Design review of a minibinder against dynactin subunit 6

The target is dynactin subunit 6 from Pezizales, possibly a single domain of it, with this sequence: MPPKPRPSEAVAKPPTVLASTVVIAETASLTGTFPIKIGANTVIHPRAKLASAHGPITIGEHCIICERTQICPPDAEGLIIGDGVVVEVNSVVEGSVVGAGSVVEVGLNCKLGPLTKVLEGEVVEDNTVIFGSGQRRIDASGTADARRRLLERHIESLRVLIPSNPSKFIN

The site is a helix near its C-terminus, together with neighbouring strands and loops. The binder has 64 residues and starts from this sequence: GKEEVLEELKRLPPETVQEYFEDLDRILEERGKELSRDEKIRITTAYMRDAEEEVIERERRRNQ

Folding the sequences together gives this model.
């Protein structure tokens, strides 16, 4: 009789598409059965969790997904994180059921401060910073180019510093 | 260590985005042998957070 697979070996890996320039730590967790797509130059830190058990995950380009974050869409409509989004440590981006056809979305150039929770049905508008206990601000229009350049440099520094193992996550 | 490096970076806040990049590169190159990989990641993240907040604060002052 063949031996029973260990629980981790019995869990199907999600269909995953990583752009060639993605930095993804070996200790990140990608689980579930729906597709996960991650855009160019995005960094996934150690112990970040992307769980596609209920719906697909799309993460844009030039994002930073920090340690111990959880990205968990609520249903088959899935979850979209736009370009240039920073999800800080211990944040939870999850949806729940919000009527048929609803999508949990985080807009472009957003920063989700530590311990942030984005709840089901919530749309985070472009250029939103969430901080403190859930306070929000929209960054002034005159800062967008500077913030983008800072983000790009931050990503390049992390590319050098984080040991990346994309092949662990792709079949 | 990490606290000393972060303190040095805070004393002379740069005027431009490019100066922020140059300061970070200089410090990590000069002090990098005494810092672990995790410390470098944390310093980089803390510094970029501080730089972004300074840029936003300058913009707020200009608009008042």
């Amino acid at each position: 009789m063949p031996p029973k697979p260990r629980p981790s070996e019995a869990v199907a890996k999600p269909p995953t598409v990583l752009a060639s320039t993605v930095v993804i730590a070996e200790t990140a967790s990608l689980t579930g059965t729906f597709p996960i797509k991650i855009g160019a130059n995005t960094v996934i830190h150690p112990r970040a969790k992307l769980a596609s058990a209920h719906g697909p995950i799309t993460i844009g380009e030039h994002c930073i997904i920090c340690e111990r974050t959880q990205i968990c869409p609520p249903d088959a409509e899935g979850l979209i994180i736009g370009d240039g989004v920073v999800v800080e440590v211990n944040s939870v981006v999850e949806g729940s059921v919000v009527g048929a056809g609803s999508v949990v979305e985080v807009g472009l150039n957003c920063k989700l401060g530590p311990l942030t929770k984005v709840l089901e049905g919530e749309v985070v508008e472009d250029n939103t910073v969430i901080f403190g206990s859930g306070q929000r601000r929209i960054d002034a229009s005159g800062t967008a180019d500077a913030r983008r350049r800072l983000l790009e440099r931050h990503i390049e520094s992390l590319r050098v510093l984080i040991p990346s193992n994309p092949s662990k996550f792709i079949n | 260590g990490k606290e000393e490096v972060l303190e040095e970076l805070k004393r002379l806040p740069p005027e431009t985005v490019q100066e922020y990049f140059e300061d970070l590169d200089r410090i990590l190159e000069e002090r990098g042998k005494e810092l672990s990989r995790d410390e470098k990641i944390r310093i980089t993240t803390a510094y970029m957070r501080d730089a972004e907040e300074e840029v936003i604060e300058r913009e707020r002052r200009r608009n008042q």

All structures and outcomes here come from computation, and none has been measured in an experiment.

At the start, the binder's third helix runs along the site, from Arg37 and Ile41 on target Leu161 to Glu59 on target Thr143. Its second helix adds Val17 and Phe21 against target Arg149 and Leu150. Each design mutates the best binder so far, called the working design.

The first design, Ile41Arg, scores far below the starting sequence. Binder Ile41 rests against target Leu161, and with arginine there the binder cannot be placed reliably. A long, charged side chain probably suits this hydrophobic spot poorly.

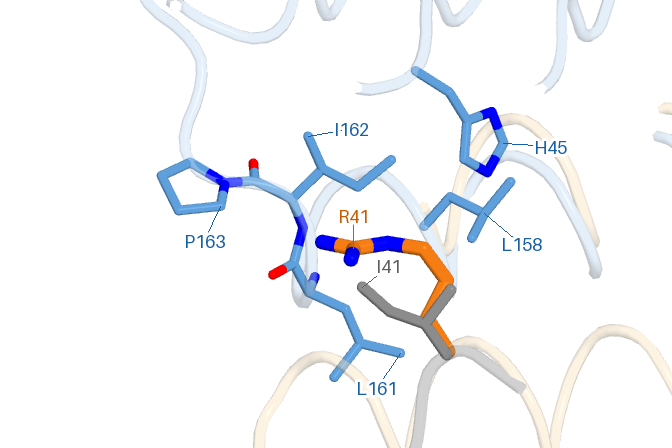
Ile41Arg laid onto the earlier pose near target Leu161 and Ile162, with the old side chain gray, the new one orange and target residues blue. These views use one predicted model apiece and draw its polar contacts as dashes; only those that persist from model to model count as bonds in the text.

Met48Pro also scores far below the working design. Binder Met48 lies against target Arg153 and His154, while the variant has no dependable pose. Proline lacks a backbone amide hydrogen, so it may distort the third helix as well as remove that packing.

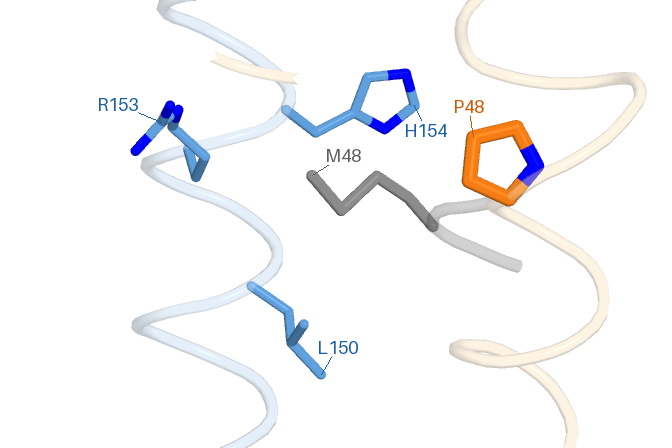
Met48Pro laid onto the earlier pose, with target Leu150, Arg153 and His154.

With Ile41Met, the score falls far below that of the working design. Methionine is hydrophobic, like the isoleucine it replaces on target Leu161, yet no convincing complex emerges. This suggests that isoleucine's compact, branched shape matters too.

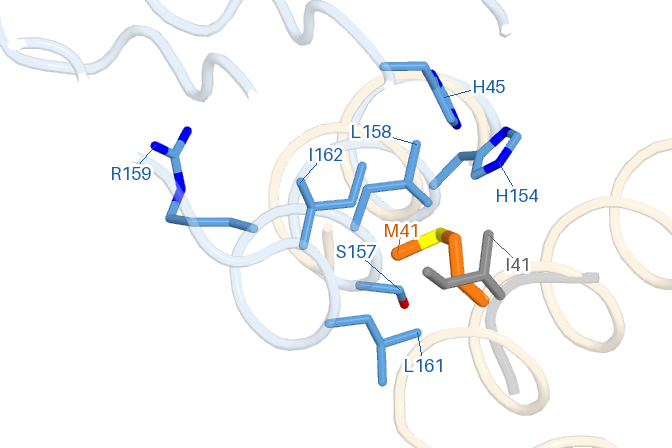
Ile41Met overlaid on the earlier pose beside target Leu158, Leu161 and Ile162.

Glu59Ala scores above the working design and is carried forward. The binder's glutamate lay against target Gly142 and Thr143, whereas alanine only grazes target Ser141 and Thr143. The glutamate had no salt bridge, so removing it may spare the cost of partly shielding an unpaired charge from water.

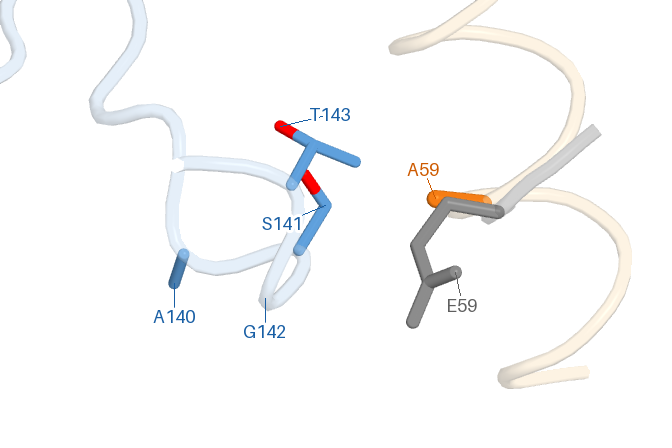
Glu59Ala beside target Ser141, Gly142 and Thr143.

Together, Met48Tyr and Glu52Phe score far below the working design. Binder Met48 contacted target Arg153 and His154, and binder Glu52 formed salt bridges with target Lys111 and Arg147. The variant cannot be positioned with confidence. Two rigid rings may crowd the interface, but neither mutation can be blamed alone.

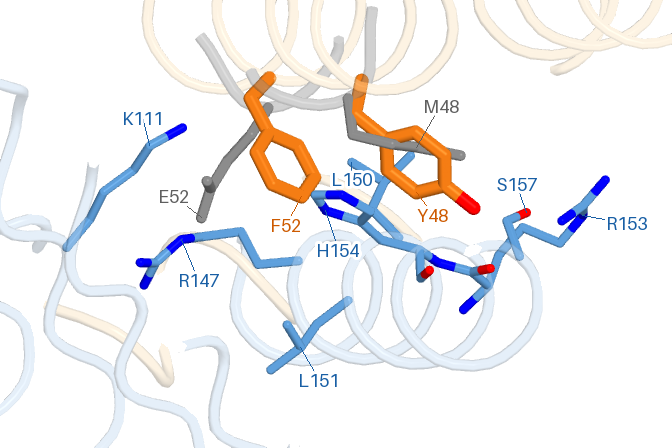
Met48Tyr and Glu52Phe on the earlier pose, with target Lys111, Arg147, Arg153 and His154.

Pairing Arg49Met with Glu52Gly likewise gives a score far below the working design. The mutations remove the charges that linked binder Arg49 to target Glu88 and binder Glu52 to target Lys111 and Arg147, and no reliable pose remains. Glycine may also loosen the helix, though these effects cannot be separated.

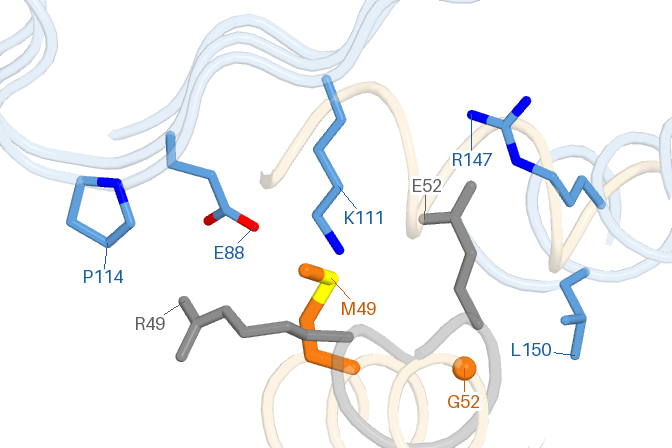
Arg49Met and Glu52Gly on the earlier pose, with target Glu88, Lys111 and Arg147.

The Arg37Glu design scores far below the working design. Binder Arg37 lay across target Leu161 and Pro163 and hydrogen-bonded to that leucine's backbone. Glutamate is shorter and cannot donate such a bond, which may be why the variant's placement is uncertain.

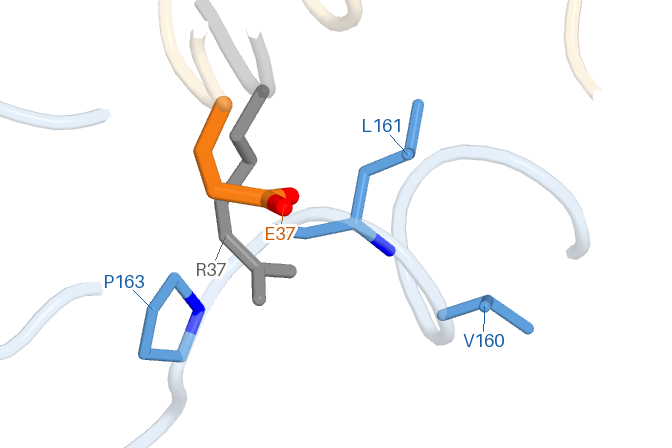
Arg37Glu with target Val160, Leu161 and Pro163.

Ile41Tyr scores below the working design. The isoleucine touched target Leu161 and Ile162. Tyrosine leaves the former, hydrogen-bonds to target His45 and Glu67, and reaches target Pro46 and Leu158. Other contacts form nearby, but binder Thr45 loses its hydrogen bond to target His154, and binder Val17 leaves target Arg149. The ring seems to fit only at the expense of existing interactions.

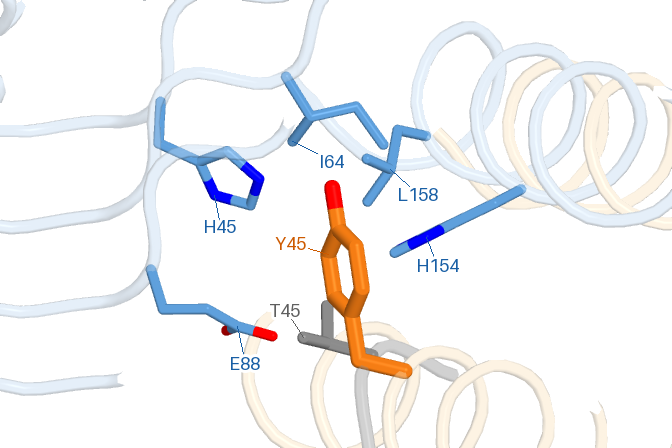
Ile41Tyr among target His45, Glu67, Leu161 and Ile162.

Thr45Tyr puts the score far below that of the working design. The binder's small threonine hydrogen-bonded to target His154, and tyrosine yields no trustworthy pose. There is probably too little room for a ring here.

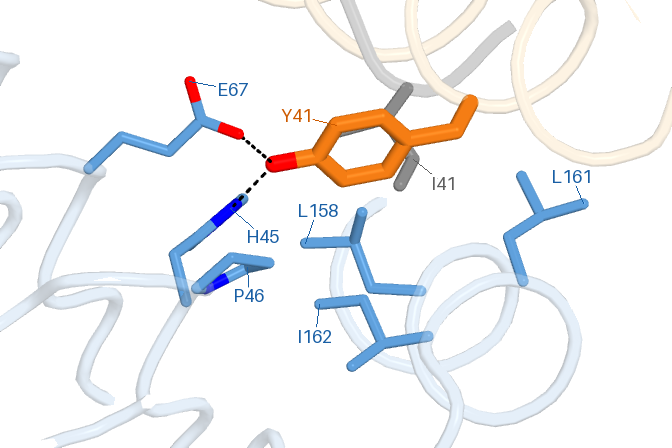
Thr45Tyr laid onto the earlier pose near target His45, Glu88 and His154.

The combination of Glu15Gln and Thr45Asp scores above the working design, and both mutations are kept. Binder position 15, in a loop, has no lasting target contact before or after. Binder Asp45 retains the hydrogen bond to target His154 and adds one to target His45. Binder Asp38 and Arg42 gain salt bridges to target Arg47 and Glu67, respectively, while some packing on target Leu150 and Arg153 is lost. A carboxylate bridging two histidines is a plausible source of the gain, but neither mutation is tested alone.

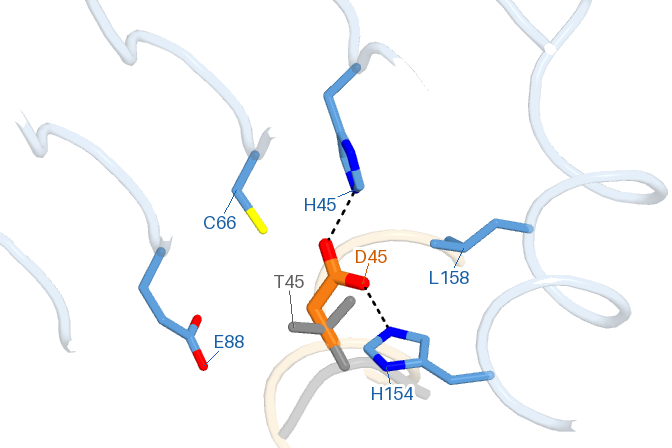
Thr45Asp with target His45, Glu88 and His154.

Glu52Ala scores about level with the working design and is not adopted. The salt bridges to target Lys111 and Arg147 disappear, and alanine merely brushes target Lys111 and Leu150. Binder Glu53 gains a salt bridge to target Arg137, which may compensate. Losing the charge at binder position 52 therefore seems insufficient to explain the earlier paired mutations there.

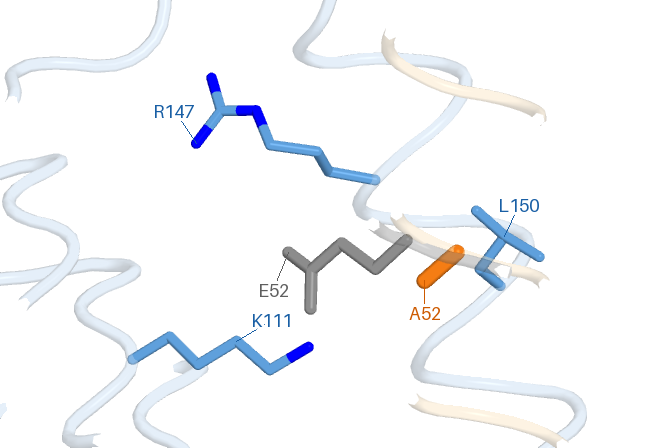
Glu52Ala beside target Lys111, Arg147 and Leu150.

Phe21Tyr leaves the score essentially unchanged, so phenylalanine stays. The binder's original ring touched target Arg149, Leu150 and Arg153, and tyrosine keeps only the last. The contacts do not explain why this loss costs so little.

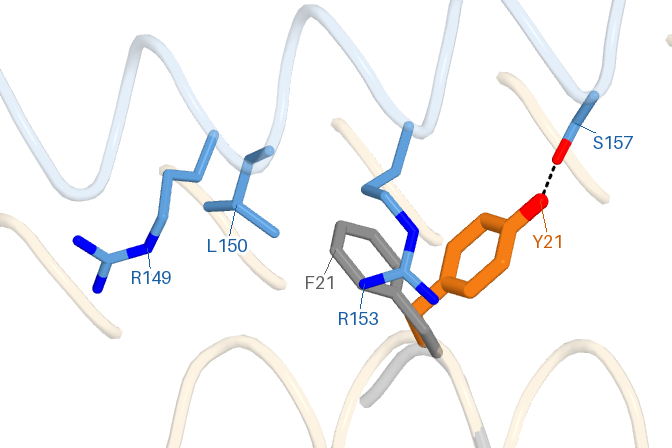
Phe21Tyr with target Arg149, Leu150 and Arg153.

With Arg37Tyr, the design scores below the working design. Both side chains lie against target Leu161 and Pro163, and binder Thr44 even gains contact with that leucine, so packing offers no clear explanation. Taken with the glutamate result, this suggests a preference for arginine's positive charge or flexible reach.

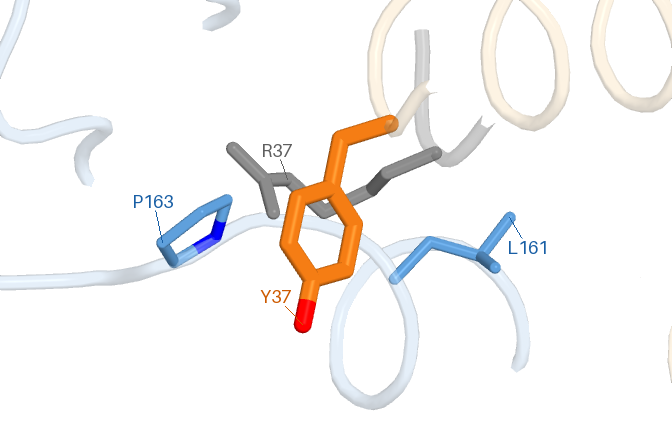
Arg37Tyr beside target Leu161 and Pro163.

Asp45Glu scores far below the working design. Glutamate keeps the hydrogen bonds to target His45 and His154 and adds contact with target Leu158, but its charge comes close to target Glu88. Binder Asp38 also loses its salt bridge to target Arg47. One extra methylene may bring repulsion and strain, and, as with tyrosine, the position appears to need a short side chain.

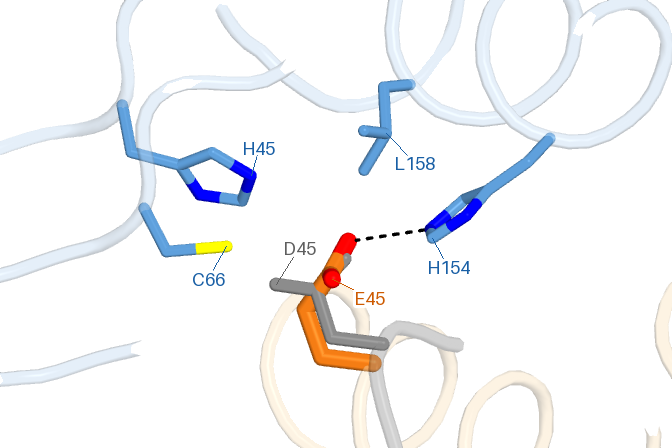
Asp45Glu with target His45, His154 and Leu158.

Arg42Glu scores far above the working design and is carried forward. Binder Arg42 formed a salt bridge with target Glu67 but also sat near the positive target Arg47 and Arg68. Glutamate makes no persistent contact, so relief of repulsion is the likely benefit. Contacts shift elsewhere too: the backbone of binder Pro14 hydrogen-bonds to target Arg153, binder Val17 moves from target Leu150 to Arg153, and binder Phe21 moves from that arginine to target Ser157. This rearrangement may contribute.

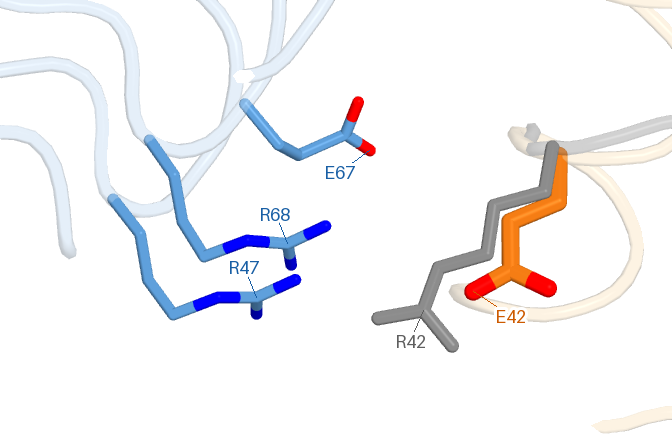
Arg42Glu with target Arg47, Glu67 and Arg68.

Val17Gln with Phe21Ile scores far below the working design. Binder position 17 trades target Arg153 for Leu150, while binder position 21 leaves target Ser157, Val160 and Leu161 for Arg153. The backbone hydrogen bond from binder Pro14 is lost as well. Reduced hydrophobic coverage is a reasonable explanation, although each mutation's share is unknown.

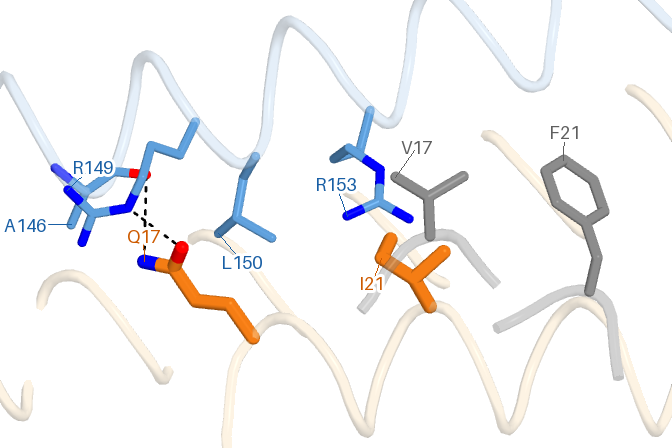
Val17Gln and Phe21Ile, with the old binder laid onto the new pose near target Leu150 and Arg153.

The best design overall carries Glu15Gln, Arg42Glu, Thr45Asp and Glu59Ala. It scores far above the start, has a confidently predicted interface, and has this sequence: GKEEVLEELKRLPPQTVQEYFEDLDRILEERGKELSRDEKIEITDAYMRDAEEEVIERARRRNQ

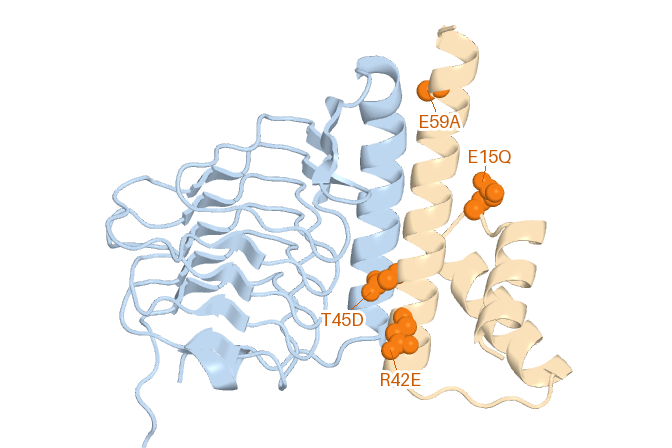
The whole final complex, with the target pale blue, the binder pale orange and side chains that differ from the start as orange spheres.

The predictions favor a binder that surrounds target Leu161 with Phe21, Arg37, Lys40, Ile41 and Thr44. Among the residues tried, binder position 41 does best with branched, hydrophobic isoleucine and position 37 with arginine. An aromatic ring at 21 together with valine at 17 suits the second helix. At the centre, they favor a short hydrogen-bonding residue at binder position 45, with aspartate reaching target His45 and His154. Binder Met48 on target Arg153 and His154, and binder Arg49 opposite target Glu88, appear worth keeping, though the evidence comes from proline or paired mutations. Further along, alanine is tolerated at binder position 52 and preferred to glutamate at 59.

Near target Arg47 and Arg68, the predictions strongly favor glutamate over arginine at binder position 42, even at the price of a salt bridge. They argue against longer or bulkier side chains at binder positions 41 and 45, an acid at 37, and proline in the middle of the main contact helix.